# Side-chain swaps in a minibinder for a histidine phosphatase family protein

The target was a histidine phosphatase family protein from Micrococcales: MAERGRRWRAARTPSRPRQNRRVTTTTTFALIRHGQTDWNAAARIQGATDIPLNDVGRGQAADAIAPLKRYDWDFIVSSPLSRAAETADLIGERLGLDTARRLPALIERNYGPAEGLSAGAELDALRFPGGFHGAETEQAVAARGIDALRDLAREHPGARIIVVAHGTLIRLSLENALDQPIGSITNASLNVVQHHHTHADGSTAWQLDVLNGEPLVRA

The starting binder had 67 residues: MRRPRTAEEAVEAMAAAAHNFVEAMRSGLQGDDLIDAIESAERAVRFYGRKLEELDPELAERLREGR

Predicted complex (target, then binder):
Amino acid sequence: MAERGRRWRAARTPSRPRQNRRVTTTTTFALIRHGQTDWNAAARIQGATDIPLNDVGRGQAADAIAPLKRYDWDFIVSSPLSRAAETADLIGERLGLDTARRLPALIERNYGPAEGLSAGAELDALRFPGGFHGAETEQAVAARGIDALRDLAREHPGARIIVVAHGTLIRLSLENALDQPIGSITNASLNVVQHHHTHADGSTAWQLDVLNGEPLVRA
Amino acid sequence: MRRPRTAEEAVEAMAAAAHNFVEAMRSGLQGDDLIDAIESAERAVRFYGRKLEELDPELAERLREGR
């Protein structure tokens, strides 16, 4: 049983790479805010209210394709709200991906009584520092958003996943994951975040690579 | 989006967040977008204010007092 093993060993044996304590599985997410709706254009708060894409929004979804094509994607998921679902369907069709799974945890922040309102006294009467009376808390949104991404990474380790959701949901999920402020998320912009799972100790880390179409310079 | 390492960096980040708040109010943003921009700026000011408190509590106190 001679010989192949010897040649290998001269270079350094790559045997048992899976036994390396520092093996890390990386799951990659593209986080896409849905395209514009008429309530975006009319400055009315949407939240969990199911307002459909408008024609500008469909154009924005189409514009999202080119940045996404610079990567290989395995599948696409979306919020079940029609503006996100339609954005995901437009993107998935152009990329040749299966129809997006709808994930209820990706629904926008529920703004409660503020939904449908514009700026003015009625909306102002609902405000308090950090929220709106009757609305979902920022902490609850962040928790369900980041847990949805963690569940996807656990179910599909190493996958590259497009996630179509909502501006506040995406921002709060990223702020939770990175433990730092994240700016507003623009309609249909590309946001890329990686989830790293280290098998030896079960640790995880998040790394934001692209925000609102702009690659991040190392901080 | 850097975490500040010095009090000066924390103050600069707070100032940038306050500027972003003013720019959001001037931008013509409305509805969800304006709410989100305002909330994002408020969270940034609070975050960097906490970092300043950790890095230089005397300076943090002076700034709250307007001195």
């Amino acid at each position: 049983m001679a010989e192949r093993g010897r040649r290998w060993r001269a270079a350094r044996t790559p045997s048992r790479p899976r036994q390396n304590r520092r093996v890390t599985t990386t799951t990659t997410f593209a986080l896409i805010r849905h395209g514009q709706t008429d309530w975006n254009a009319a400055a009315r708060i949407q939240g969990a209210t199911d307002i459909p894409l408008n024609d500008v929004g469909r154009g924005q979804a189409a514009d999202a394709i080119a940045p996404l094509k610079r990567y290989d994607w395995d599948f696409i998921v979306s919020s079940p709200l029609s503006r996100a679902a339609e954005t995901a369907d437009l993107i998935g069709e152009r990329l040749g991906l299966d129809t997006a799974r709808r994930l209820p945890a990706l629904i926008e922040r529920n703004y409660g009584p503020a939904e449908g309102l514009s700026a003015g006294a009625e909306l102002d009467a609902l405000r308090f520092p950090g929220g709106f009376h009757g609305a979902e808390t920022e902490q609850a949104v962040a928790a369900r958003g980041i847990d949805a991404l963690r569940d996807l990474a656990r179910e599909h380790p190493g996958a590259r996943i497009i996630v179509v959701a909502h501006g506040t949901l995406i921002r709060l999920s990223l702020e939770n994951a990175l433990d730092q402020p994240i700016g507003s998320i623009t309609n249909a912009s590309l946001n890329v975040v990686q989830h790293h799972h280290t098998h030896a100790d079960g640790s995880t880390a998040w790394q934001l690579d692209v925000l609102n179409g702009e690659p991040l310079v190392r901080a | 989006m850097r975490r500040p390492r010095t009090a000066e960096e924390a103050v600069e980040a707070m100032a940038a967040a306050a500027h972003n708040f003013v720019e959001a109010m001037r931008s013509g943003l409305q509805g969800d977008d304006l709410i989100d921009a305002i909330e994002s700026a408020e969270r940034a000011v609070r975050f960097y204010g906490r970092k300043l408190e950790e890095l230089d509590p005397e300076l943090a106190e002076r700034l709250r007092e307007g001195r």

The binder's second helix lay across a charged patch formed by target Arg109, Glu138, Arg171 and Glu175. One end reached target Ile45 and Gln46, while the other, together with the binder's N-terminal loop, met the target loop from Asp179 to Ser184. Residues below belong to the binder unless assigned to the target.

All structures and binding outcomes here are predictions, with no measurements behind them.

## 1. Arg2 to Trp, Arg3 to Glu, Tyr48 to Phe

Arg2 touched target Ala219, Arg3 formed a salt bridge with target Asp179, and Tyr48 rested on target Pro181. Together the swaps were predicted to be neutral, so the starting design stayed. Trp2 only grazed target Gln180, and Glu3 and Phe48 had no lasting partners, suggesting that the original contacts were dispensable in this design.

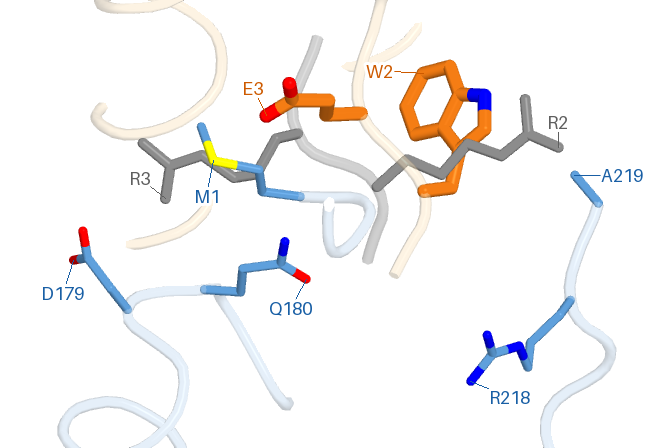
Arg3 to Glu and Arg2 to Trp near target Asp179, Gln180 and Ala219, with old side chains gray, new ones orange and target residues blue. Only one of the repeated predictions is pictured each time, with dashes for its possible hydrogen bonds; the text follows the consensus of the predictions, so the two can differ.

## 2. Arg2 to Glu, Ile35 to Asp, Ser40 to Arg

Arg2 met target Ala219. On the second helix, Ile35 lay against target Ile45 and Phe132, while Ser40 touched target Arg171 and hydrogen-bonded to the backbone of target Ile182. Predicted affinity fell sharply, and the mutant could not be placed reliably. Charge against hydrophobic residues, or a bulky cation beside target Arg171, may have been responsible.

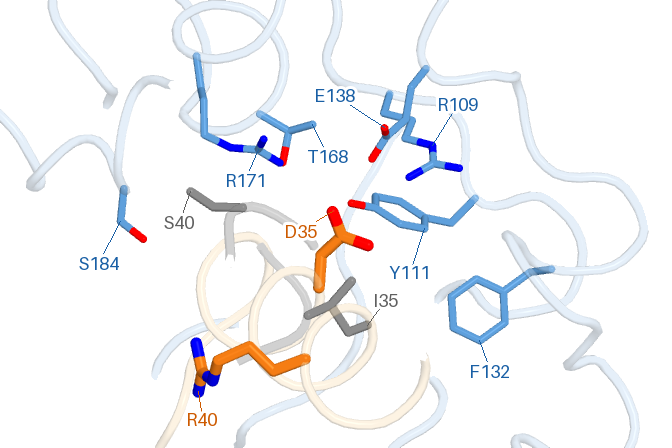
Ile35 to Asp and Ser40 to Arg near target Phe132 and Arg171.

## 3. Met1 to Leu, Arg2 to Leu, Asp33 to Ile, Phe47 to Asp

Met1 contacted target Gln180 and Ile182, and Arg2 touched target Ala219. Asp33 paired with target Arg33, while Phe47 covered target Gln180 and Pro181. This mutant was predicted to bind much more weakly. No dependable binding mode emerged, perhaps because the helix gave up both a salt bridge and aromatic packing.

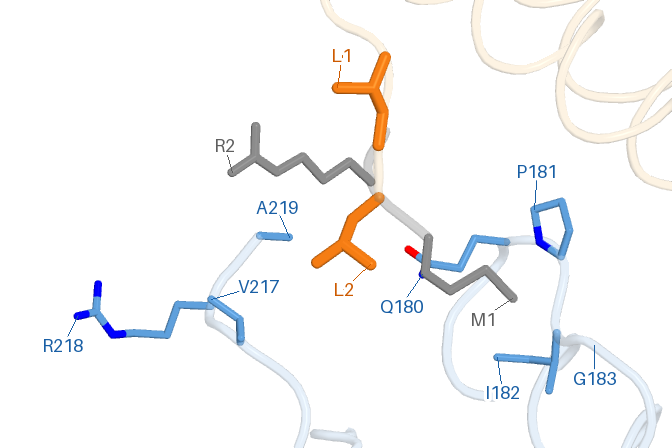
Met1 to Leu and Arg2 to Leu, overlaid on the earlier design's pose, near target Gln180, Ile182 and Ala219.

## 4. Glu39 to Asn

Midway along the second helix, Glu39 formed salt bridges with target Arg109 and Arg171 but sat close to target Glu138. Predicted affinity increased, making this the best design so far. Asn39 lay against target Glu138 and hydrogen-bonded to it. Replacing repulsion between carboxylates with an amide contact apparently outweighed the lost salt bridges.

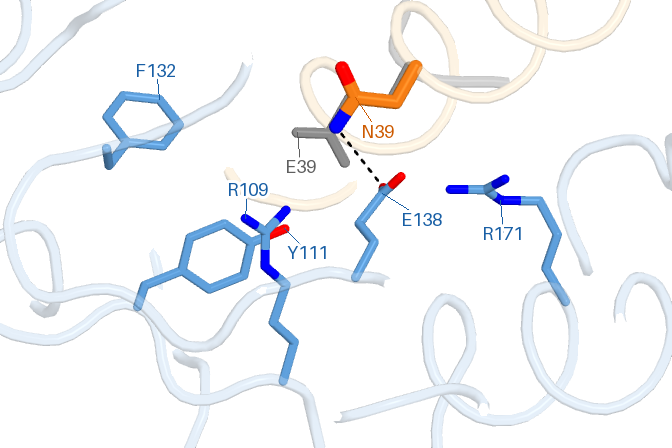
Glu39 to Asn among target Arg109, Glu138 and Arg171.

## 5. Ile38 to Leu

Neighboring Ile38 had no persistent contact with the target. Predicted affinity was essentially unchanged, and the swap was not kept. Leu38 found no partner either, which probably explained why exchanging similar hydrophobic side chains mattered little.

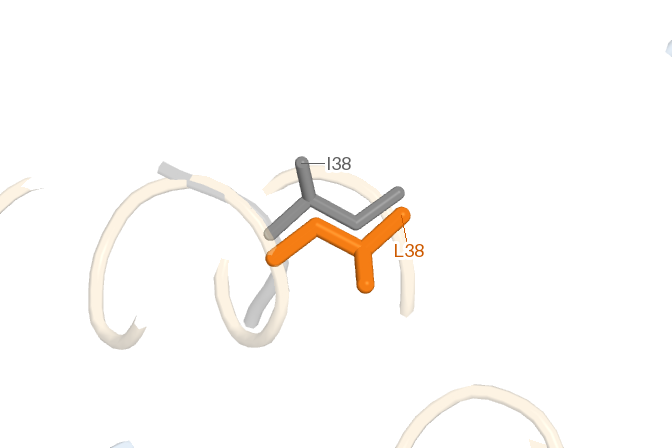
Ile38 to Leu, with no target residue near enough to draw.

## 6. Met1 to Leu, Asp32 to Asn, Ser40 to Ala, Phe47 to Trp

Met1 touched target Gln180, and Asp32 touched target Ile45. Ser40 met target Arg171 and Ile182, and Phe47 covered target Gln180 and Pro181. The mutant was predicted to bind more tightly, and all four swaps joined Asn39 in the best design so far.

Leu1 hydrogen-bonded through its backbone to target Gln180, Asn32 bonded to the backbone of target Gln46, and Ala40 fitted against target Arg171 and Gly183. Trp47 kept the old ring's partners and added hydrogen bonding to target Asp179. Its larger ring and NH donor may have helped, but no swap's contribution was isolated.

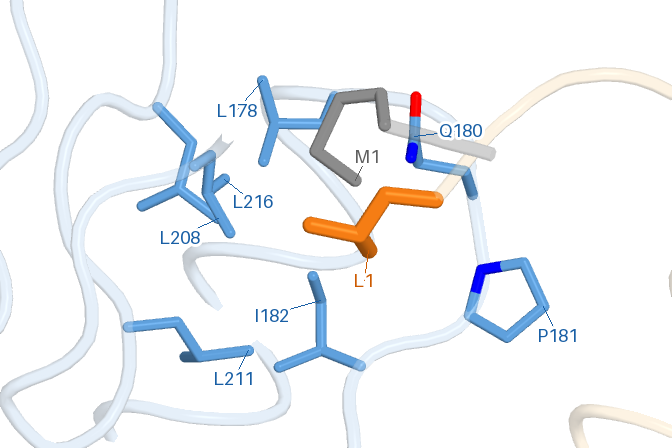
Met1 to Leu near target Gln180, Ile182 and Leu216.

## 7. Ala40 to Tyr

Ala40 sat against target Arg171 and Gly183. The swap was predicted to be deleterious. Tyr40 reached target Pro181, Ile182 and Gly183, but Arg43 left target Leu172, Tyr48 left target Pro181, and Trp47 lost its hydrogen bond to the side chain of target Asp179. The bulky ring probably disturbed the seating of the helix.

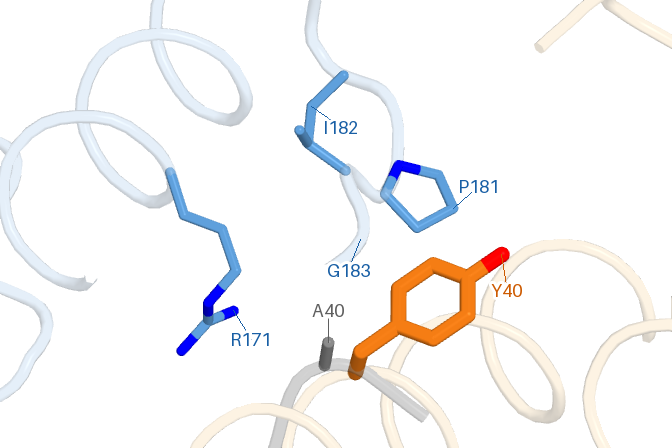
Ala40 to Tyr beside target Arg171, Pro181, Ile182 and Gly183.

## 8. Leu1 to Met, Gln30 to Glu, Asn32 to Asp, Ala40 to Arg

Leu1 bonded to target Gln180, Gln30 in the loop before the second helix touched target Ala43, and Asn32 bonded to target Gln46. Ala40 faced target Arg171 and Gly183. Predicted affinity decreased greatly, leaving no trustworthy placement. Arg40, shared with mutant 2, was a plausible cause, although the added acids could also have contributed.

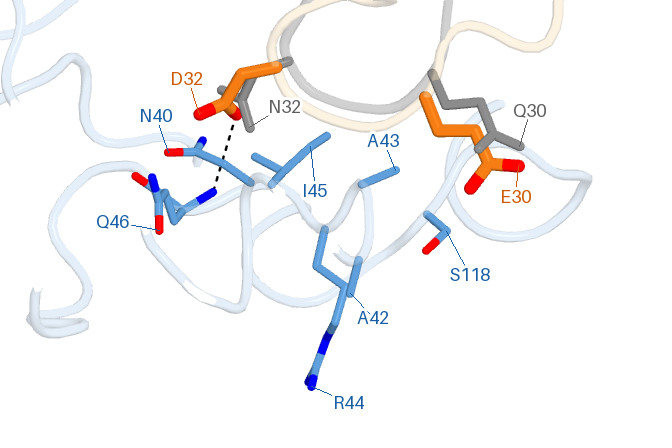
Asn32 to Asp and Gln30 to Glu near target Ala43, Ile45 and Gln46.

## 9. Tyr48 to Trp

Farther along the helix, Tyr48 rested on target Pro181. The swap was predicted to be strongly deleterious. Trp48 still touched that proline, while Trp47 lost its hydrogen bond to the side chain of target Asp179. Asn32 gained contact with target Ile45, and Asn39 with target Arg127. These modest changes did not explain so large a fall.

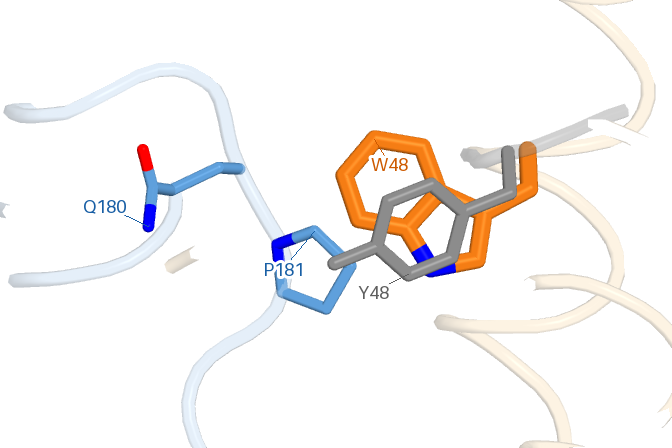
Tyr48 to Trp beside target Gln180 and Pro181.

## 10. Arg3 to Lys, Phe21 to Tyr, Ile38 to Leu

Arg3 formed a salt bridge with target Asp179 and hydrogen-bonded to its backbone. Neither Ile38 nor Phe21, on the first helix, steadily touched the target. Predicted affinity rose, and this mutant became the best design so far.

Lys3 kept the salt bridge and leaned on target Gln180, Leu38 brushed target Arg127, and Tyr21 stayed out of contact. Leu38 alone had been predicted to be neutral in an earlier design, but the source of this gain remained uncertain.

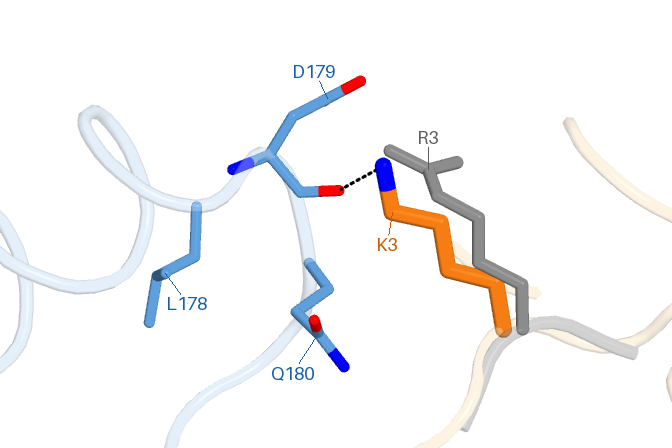
Arg3 to Lys beside target Leu178, Asp179 and Gln180.

## 11. Leu1 to Arg, Asn32 to Gln, Ala37 to Pro, Ala40 to Arg

Leu1 touched target Gln180, Asn32 met target Ile45 and Gln46, Ala37 skimmed target Ser184, and Ala40 lay against target Arg171. The mutant was predicted to bind more weakly.

The binder shifted, and Arg40 paired with target Glu138 and Glu175 while lying near the like charge of target Arg171. Arg43 lost its bridge to target Glu138. Gln32 contacted target Gln46 and Tyr111, but Arg1 and Pro37 had no stable partners. Competition between Arg40 and Arg43, or helix strain from proline, could have contributed.

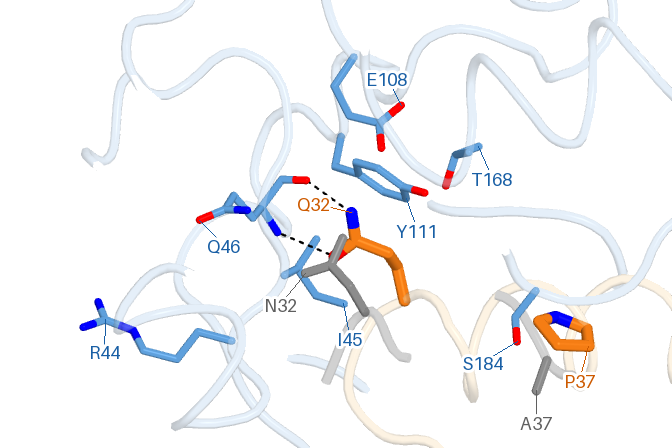
Asn32 to Gln and Ala37 to Pro near target Gln46, Tyr111 and Ser184.

## 12. Leu1 to Asp, Asn39 to Gln, Tyr48 to Gln

Leu1 met target Gln180 and Tyr48 met target Pro181, while Asn39 now only grazed the charged patch. A large decrease in predicted affinity followed. Gln39 hydrogen-bonded to target Arg171 and Arg46 paired with target Glu138, but Asp1 disengaged and Gln48 scarcely reached the proline. Lost packing may have outweighed the polar gains.

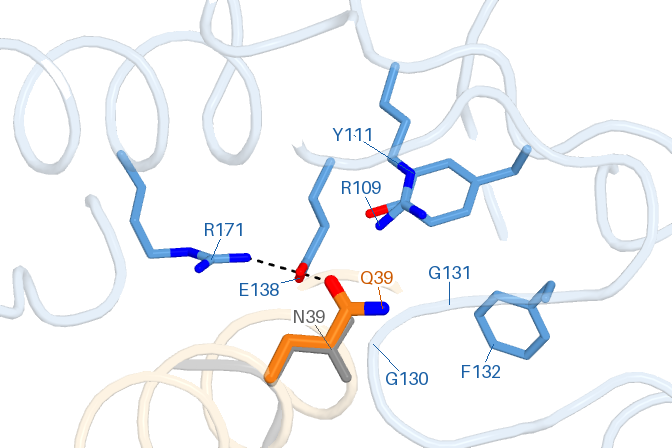
Asn39 to Gln among target Arg109, Glu138 and Arg171.

## 13. Leu1 to Phe, Glu42 to Gln, Arg43 to Ile

Leu1 touched target Gln180, and Glu42 hydrogen-bonded to the backbone of target Gly130. Arg43 formed salt bridges with target Glu138 and Glu175 and rested on target Leu172. Predicted affinity fell steeply.

Phe1 gained hydrophobic contacts with target Ile182, Leu208, Leu211 and Leu216, but Gln42 lost its hold and Ile43 hardly reached the target. The missing salt bridges were a likely cause, though Ile43 was not tested alone.

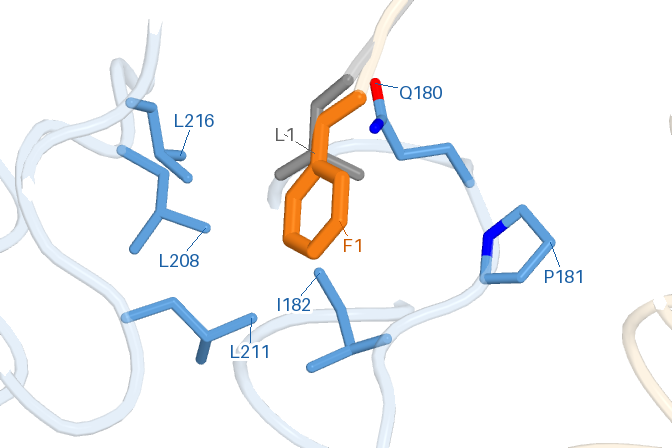
Leu1 to Phe near target Ile182, Leu208, Leu211 and Leu216.

## 14. Arg2 to Ser, Glu42 to Phe, Tyr48 to Trp

Arg2 brushed target Gln180, Glu42 bonded to target Gly130, and Tyr48 covered target Pro181. The combination was predicted to be deleterious. Ser2 had no lasting contact, Phe42 lay on target Pro129 and Gly130, and Trp48 stayed on target Pro181. The fall was smaller than with Trp48 alone, so the other swaps or the changed parent design may have softened it.

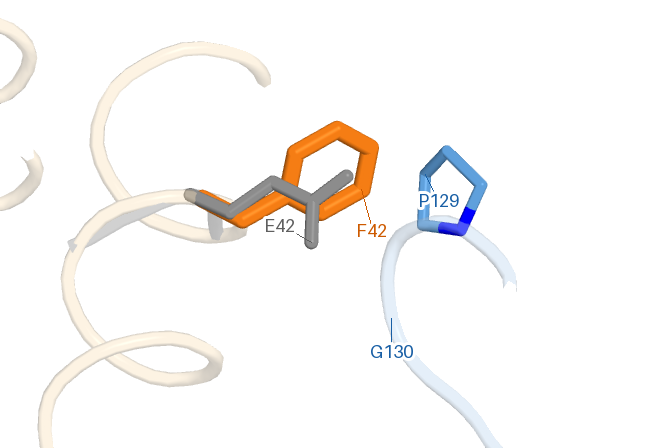
Glu42 to Phe beside target Pro129 and Gly130.

## 15. Ala40 to Lys

Ala40 still rested against target Arg171. This mutant was predicted to bind far more weakly, and its position on the target was uncertain. Considered with the tyrosine and arginine mutants, it suggested limited room at position 40, with positive charge a possible further penalty.

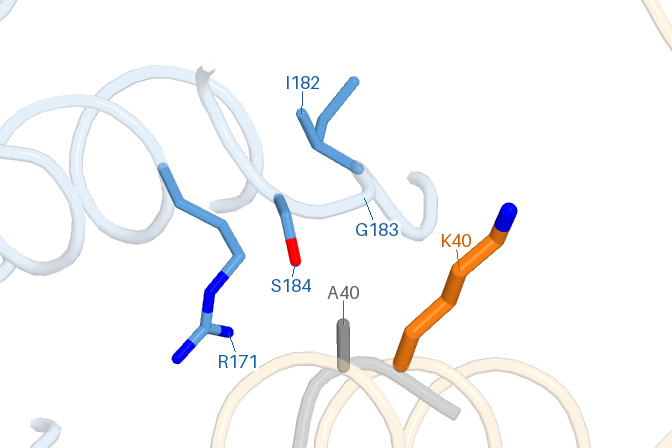
Ala40 to Lys near target Arg171, Ile182, Gly183 and Ser184.

## What the predictions favor

The best design overall was mutant 10, which carried forward the swaps of mutants 4 and 6. Its interface was modeled with confidence, and it was predicted to bind far more tightly than the starting binder.

Its sequence was: LRKPRTAEEAVEAMAAAAHNYVEAMRSGLQGNDLIDALNAAERAVRWYGRKLEELDPELAERLREGR

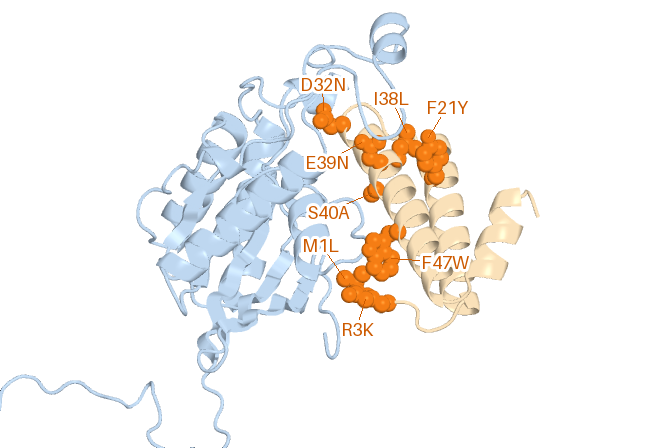
The final complex, with the target pale blue, the binder pale orange and side chains that differ from the start as orange spheres.

The predictions favored an interface carried by the second helix. At its center, they preferred neutral Asn39 to an acid near target Glu138, and small Ala40 against target Arg171. Positive Arg43 appeared important for engaging target Glu138 and Glu175.

At one end, aromatic Trp47 and Tyr48 covered target Pro181. At the other, Asn32 bonded to the backbone of target Gln46, hydrophobic Ile35 met target Phe132, and acidic Asp33 and Asp36 paired with target Arg33 and Arg171, respectively. None of these last four positions was tested alone. The N-terminal loop seemed more tolerant, with Lys3 pairing with target Asp179 in the best design.

The predictions argued most clearly against bulky or positive side chains at position 40 and tryptophan at position 48. Combined swaps suggested, less directly, avoiding acids at positions 35 and 47 and keeping the charge at position 43.